Side-chain changes in a minibinder against a YqcC family protein

A tryptophan, set among phenylalanines and leucines, marks the site examined here on a YqcC family protein from Cellvibrionales. The binder is a 63-residue miniprotein of four helices. Every structure and binding outcome below is a computational prediction, not a measurement.

Target sequence: MTDKHIAVANVLIDIEAALRELQLWETQPPPPEALASTQPFALDTLSFTQWLQFLFLPRMQQMVHQQAELPANCQIASLAEEYFRAQAVSGEALIIQLRRIDTLLNG

Starting binder sequence: MSERIRKIFRSLKEEDPEIFDEAVRILRERGGPPAIHEALFKDMKLGIKMVEIYFALKLSRNQ

Binder helix 4 runs across this tryptophan, target Trp51. Helix 1 lies along target Gln75 to Arg85, and helix 3 reaches target Leu35 to Ser37 and Arg59. Each design changes the incumbent, the best binder so far, and is compared with it.

Arg61Lys changes a helix 4 residue that rests against target Leu43. It likely leaves complex formation unaffected and is not kept. Lysine retains the charge but only grazes that leucine, which suggests that the contact contributes little.

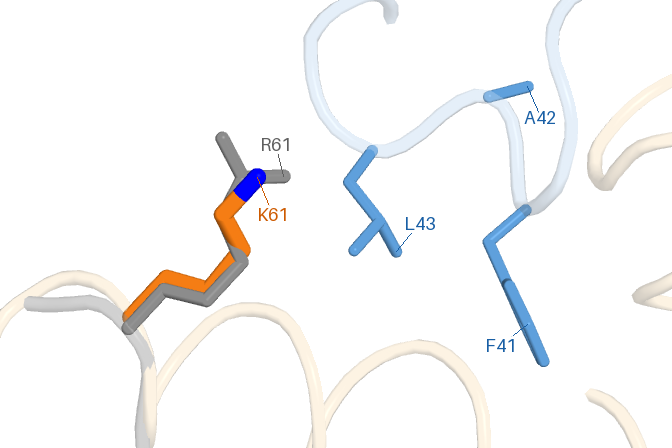
Arg61Lys near target Phe41, Ala42 and Leu43, with the old side chain gray, the new one orange and target residues blue. Each close-up shows one of several predicted models, with close polar atoms joined by dashes; the text counts only contacts that most of the models share.

Arg4Leu+Pro34Ile replaces a helix 1 arginine, salt-bridged to target Glu82 and close to target Arg85, and a helix 3 proline lying on target Leu35, Ala36 and Ser37. In the prediction, this mutant looks like a wash, and the incumbent stays. Leu4 touches target Ser78 and Glu82, while Ile34 makes a backbone hydrogen bond with target Leu35. These contacts may offset the lost salt bridge.

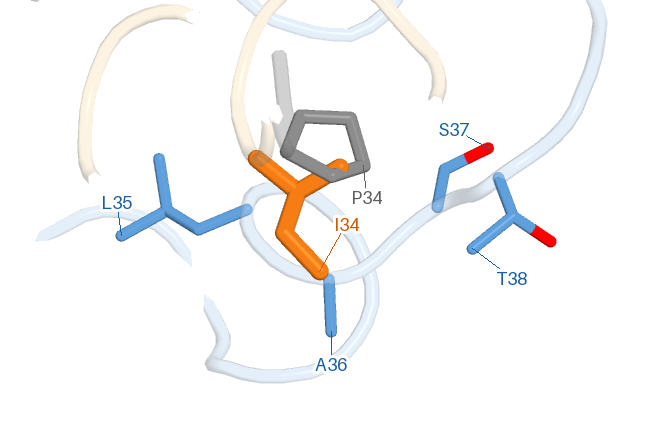
Pro34Ile beside target Leu35, Ala36, Ser37 and Thr38.

Ile48Asp+Leu57Phe alters helix 4, where Ile48 contacts target Phe56, Pro71 and Cys74, and Leu57 contacts target Phe41 and Leu43. The computed result is a probable impairment, and the pair is dropped. The binder cannot be placed reliably. A carboxylate among nonpolar groups is a plausible cause, although this design does not separate the two changes.

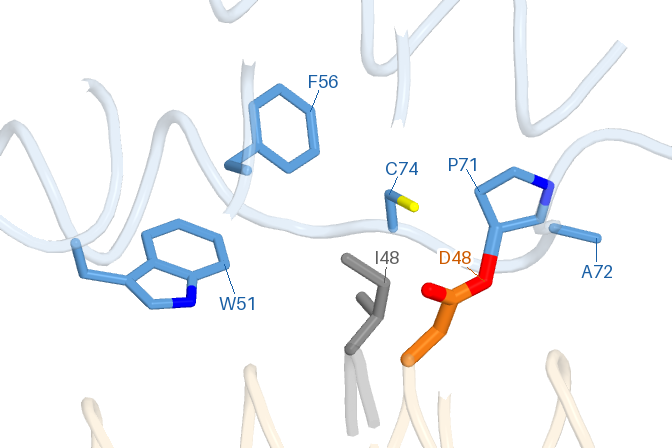
Ile48Asp with target Trp51, Phe56, Pro71 and Cys74.

Ile8Leu+Pro34Ala changes a helix 1 residue touching target Ser78 and the proline on target Leu35 to Ser37. This variant is predicted to be a stronger binder than the incumbent and replaces it. Leu8 reaches target Leu79, and Ala34 lies on target Ala36 while forming a backbone hydrogen bond with target Ser37. Removing proline frees an amide and relaxes the backbone, which may suit this stretch, but neither change can be credited alone.

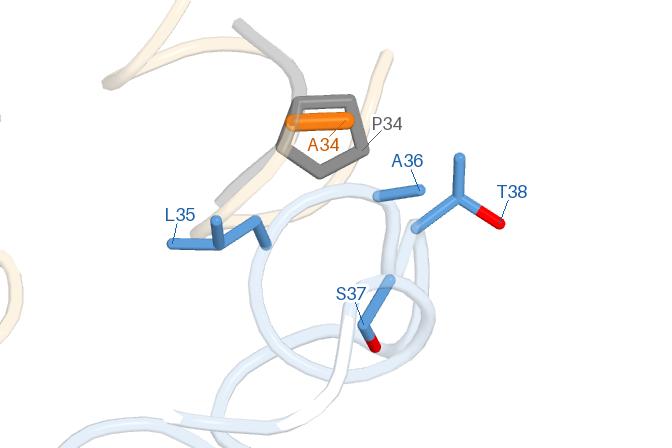
Pro34Ala beside target Leu35, Ala36, Ser37 and Thr38.

Arg30Val+Tyr54Glu replaces a helix 2 arginine that skims target Thr38 and a helix 4 tyrosine now resting on target Phe41. As modelled, the pair probably impairs binding severely, and it is discarded. Val30 remains peripheral, while Glu54 hardly reaches target Phe41, Ala42 and Leu43. Trading an aromatic contact for a charge beside this nonpolar loop seems the likelier cause.

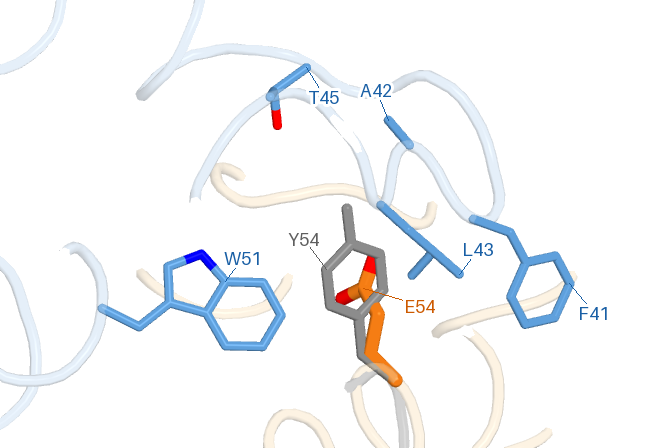
Tyr54Glu near target Phe41, Ala42 and Leu43.

Ala56Leu enlarges a helix 4 residue that only brushes target Leu79. From what the model says, it likely enhances binding, and it is carried forward. Leu56 now sits against target Leu79, while binder Leu8 loses its contact there. The longer nonpolar side chain presumably fills space that alanine leaves open.

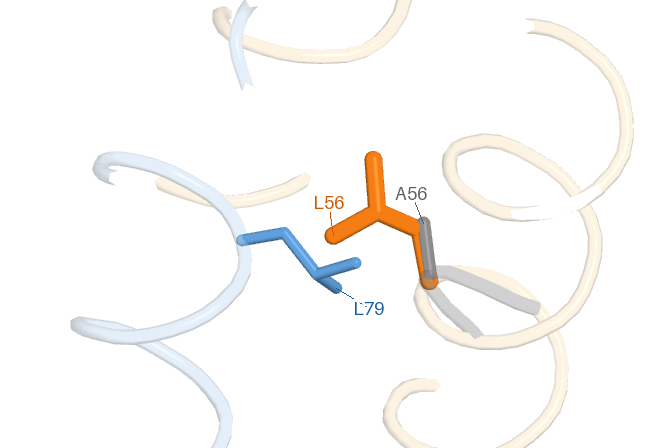
Ala56Leu next to target Leu79.

Arg4Lys+Leu40Ile+Met44Glu+Lys58Leu spans three helices. Arg4 pairs with target Glu82, Leu40 touches target Trp51 and Leu55, and Lys58 hydrogen-bonds to the backbone of target Leu46. Met44 sits among target Phe56, Arg59, Met60, Met63 and Pro71. The combination is predicted to disfavor complex formation strongly and is rejected. No dependable arrangement emerges. Charging the largely nonpolar pocket around binder position 44 may be costly, though any of the changes could contribute.

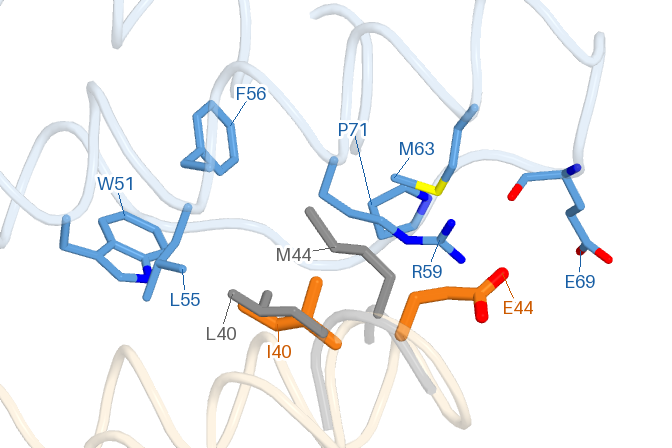
Met44Glu and Leu40Ile with target Trp51, Leu55, Phe56, Arg59, Met63 and Pro71.

Ala34Ser+Glu52Phe changes the alanine beside target Ala36 and Ser37 and a helix 4 glutamate hydrogen-bonded to the backbone of target Gln75. The modelled mutant looks like a large step backward and is set aside. Ser34 bonds to target Leu35 through its backbone. Phe52 touches target Gln75 and Ile76, but its ring cannot replace the glutamate's hydrogen bond, which may account for the loss.

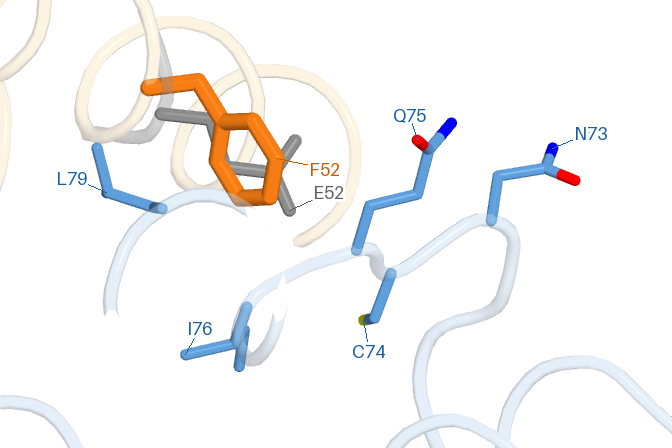
Glu52Phe near target Cys74, Gln75, Ile76 and Leu79.

Ser11Lys replaces a helix 1 serine that hydrogen-bonds to target Gln75. The prediction on this target is a probable wash, so the incumbent stands. Lys11 lies against the same glutamine, apparently exchanging a polar contact for packing of similar value.

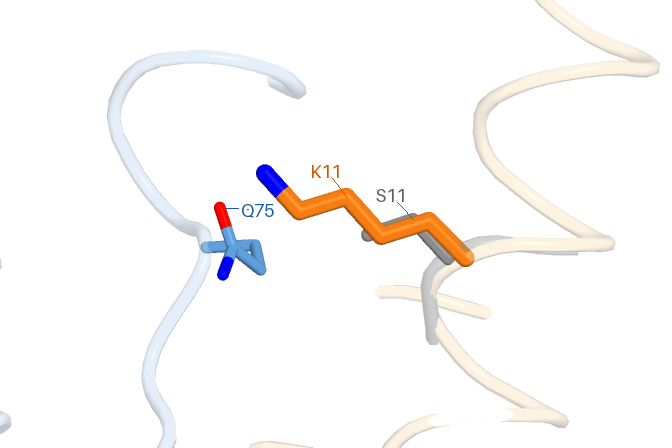
Ser11Lys next to target Gln75.

Arg4Leu+Leu12Gln alters helix 1 at its salt bridge with target Glu82 and at a leucine touching target Gln75. The variant is predicted to be a much weaker binder than the incumbent and is not retained. Its placement is uncertain. Since Arg4Leu is tolerated in an earlier combination, suspicion falls on the polar Gln12, which may disturb packing at the interface or within the binder.

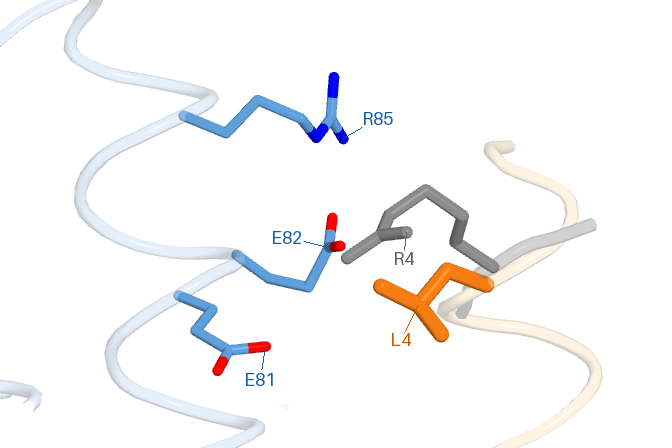
Arg4Leu near target Glu81, Glu82 and Arg85.

Arg4Glu+Leu8His+Lys45Ile+Glu52Leu changes the partners of target Glu82 and Ser78, a helix 4 lysine at the fringe of target Pro71 to Asn73, and the glutamate bonded to target Gln75. By computation, the set probably impairs binding greatly, and it is dropped. No trustworthy complex results. Glu4 may repel target Glu82, and the Leu52 side chain cannot hydrogen-bond, but the individual effects are unresolved.

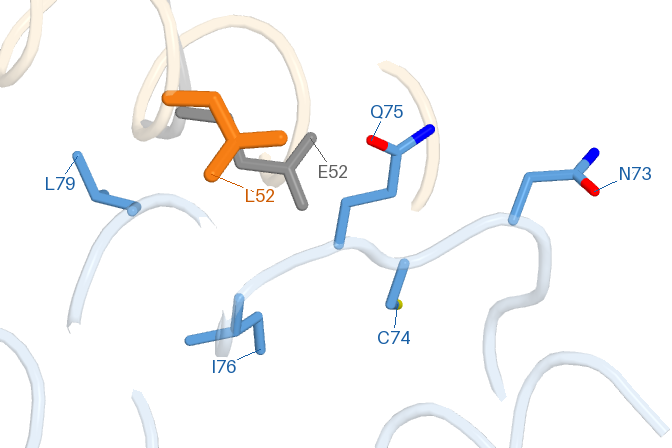
Glu52Leu near target Cys74, Gln75, Ile76 and Leu79.

Arg4Ser+Ser11Lys+Leu12Ile+Val51Ala replaces the arginine near target Glu82 and Arg85, two residues contacting target Gln75, and a helix 4 valine on target Trp51. According to the model, this likely enhances binding, and all four changes enter the incumbent. Ser4 hydrogen-bonds to target Glu82, Lys11 and Ile12 lie against target Gln75, and Ala51 still touches the tryptophan. Serine may relieve repulsion from target Arg85, although no design isolates that effect.

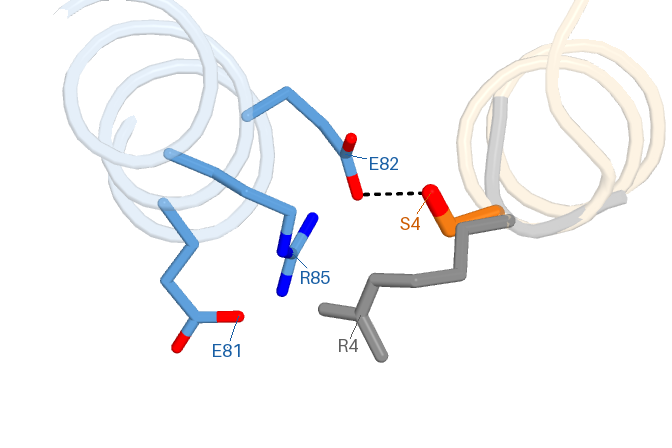
Arg4Ser near target Glu81, Glu82 and Arg85.

Ile48Asp, now alone, replaces an isoleucine surrounded by target Phe56, Pro71, Cys74 and Ile76. It is expected to disfavor complex formation sharply, and isoleucine stays. The binder again has no reliable placement. The likely reason is the cost of stripping water from a carboxylate in a hydrophobic pocket, which could also explain the earlier result with Leu57Phe.

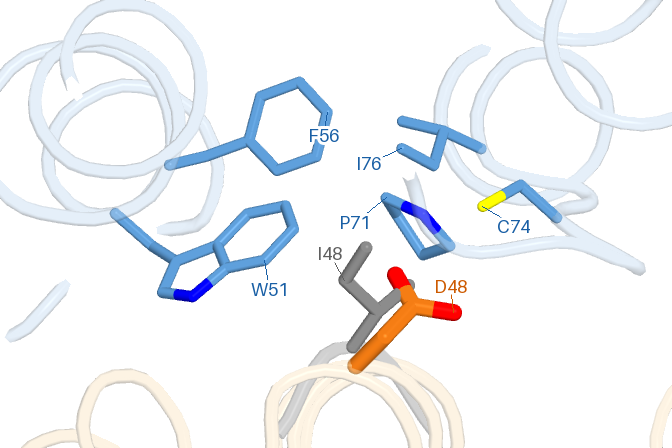
Ile48Asp with target Trp51, Phe56, Pro71, Cys74 and Ile76.

Glu52Gln puts an amide in place of the carboxylate bonded to the backbone of target Gln75. In the prediction, the mutant looks like a major step backward, and it is not adopted. Gln52 keeps the hydrogen bond, so that contact alone does not explain the result. Binder Lys49 loses its bond to the backbone of target Asn73. The negative charge may help position this lysine, or simply make a stronger acceptor.

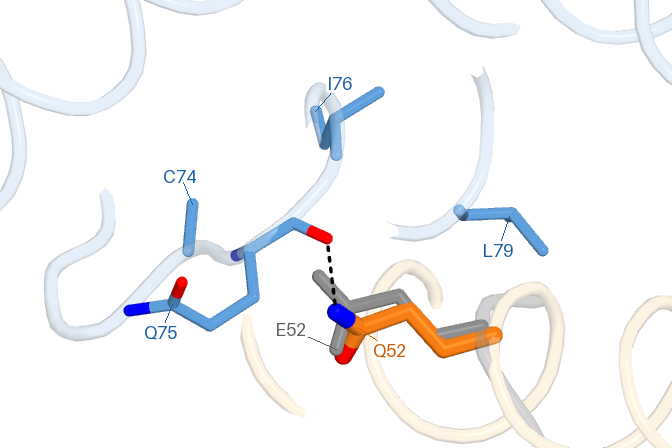
Glu52Gln near target Cys74, Gln75, Ile76 and Leu79.

Lys11His changes the helix 1 lysine resting on target Gln75. The computed outcome is a probable wash, and lysine remains. His11 both touches and hydrogen-bonds to the glutamine, while binder Leu8 and Glu15 lose their packing against it. Serine, lysine and histidine fare alike here, suggesting a tolerant position.

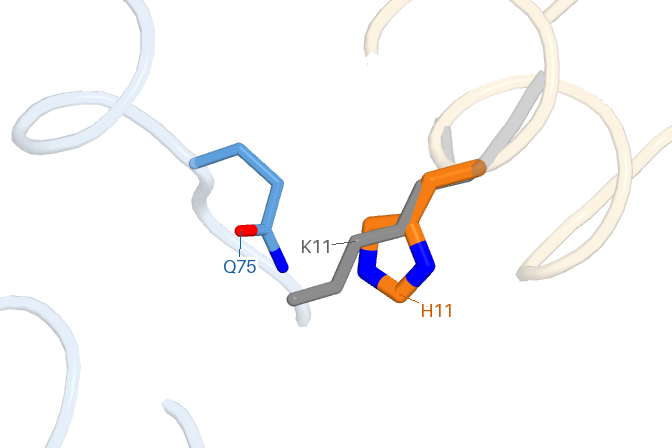
Lys11His next to target Gln75.

Glu52Asn shortens and neutralizes the side chain that reaches the backbone of target Gln75. This variant is modelled as a far weaker binder than the incumbent, which is kept. Asn52 makes only glancing contact with target Gln75, Ile76 and Leu79, and the hydrogen bond is gone. Taken with the glutamine result, this suggests that charge matters here, and perhaps reach as well.

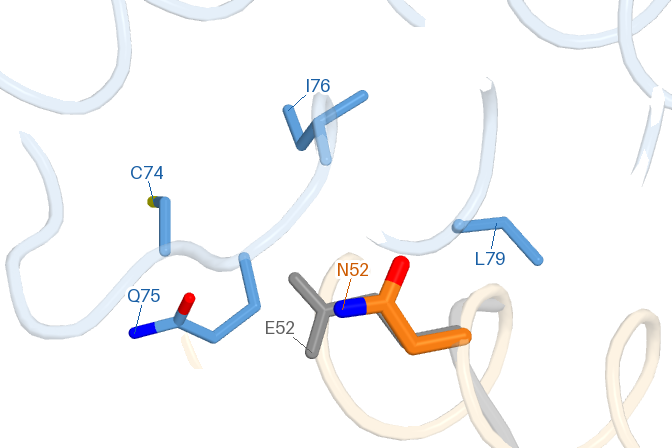
Glu52Asn near target Cys74, Gln75, Ile76 and Leu79.

Lys49Tyr+Ala51Glu replaces the helix 4 lysine bonded to the backbone of target Asn73 and the alanine on target Trp51. From what the model says, the pair likely diminishes binding greatly, and it is rejected. The complex is too uncertain to assign contacts. Glutamate may be too large and polar against the indole ring, and loss of the lysine may add to the cost.

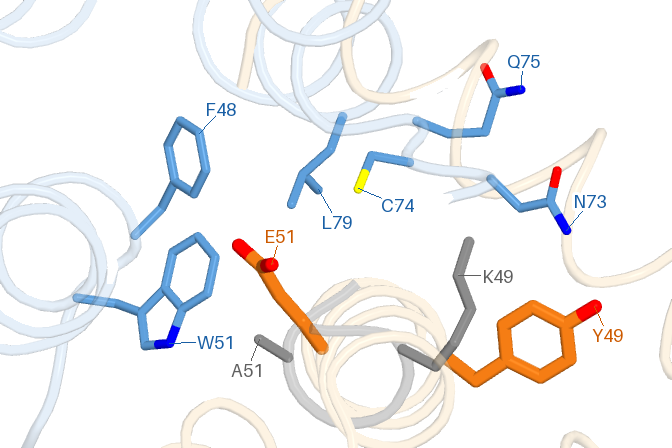
Ala51Glu and Lys49Tyr, laid onto the earlier design's pose, with target Phe48, Trp51, Asn73 and Gln75.

The best design overall carries Arg4Ser+Ile8Leu+Ser11Lys+Leu12Ile+Pro34Ala+Val51Ala+Ala56Leu. It ranks far above the start in predicted binding, and its interface is modelled with confidence.

Final binder sequence: MSESIRKLFRKIKEEDPEIFDEAVRILRERGGPAAIHEALFKDMKLGIKMAEIYFLLKLSRNQ

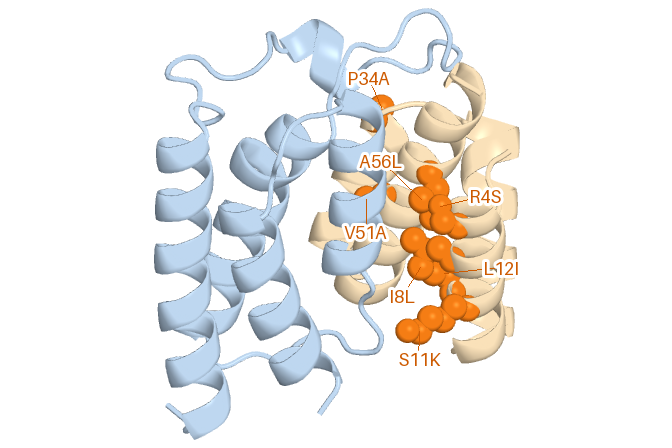
The whole final complex, with the target pale blue, the binder pale orange and side chains that differ from the start as orange spheres.

The predictions favor a binder whose helix 4 presents a broad nonpolar face. Met44 and Ile48 fill the region around target Phe56 and Pro71, a small residue at 51 meets target Trp51, and Tyr54 covers target Phe41. Leucine at 56, against target Leu79, is the only gain traced to a single change. Binder Phe55 lies among target Phe48, Trp51 and Leu79, though it is never varied.

Around that face, the predictions favor hydrogen bonds to the target backbone, above all from Glu52 to target Gln75, accompanied by Lys49 to target Asn73 and Lys58 to target Leu46. Small residues at binder positions 4 and 34 and aliphatic ones at 8 and 12 are supported only in combination, while position 11 accepts several polar side chains. The clearest things to avoid are aspartate at 48 and replacement of Glu52, even by a similar amide. Combined changes also argue, less directly, against glutamate at binder positions 44, 51 and 54 and glutamine at 12.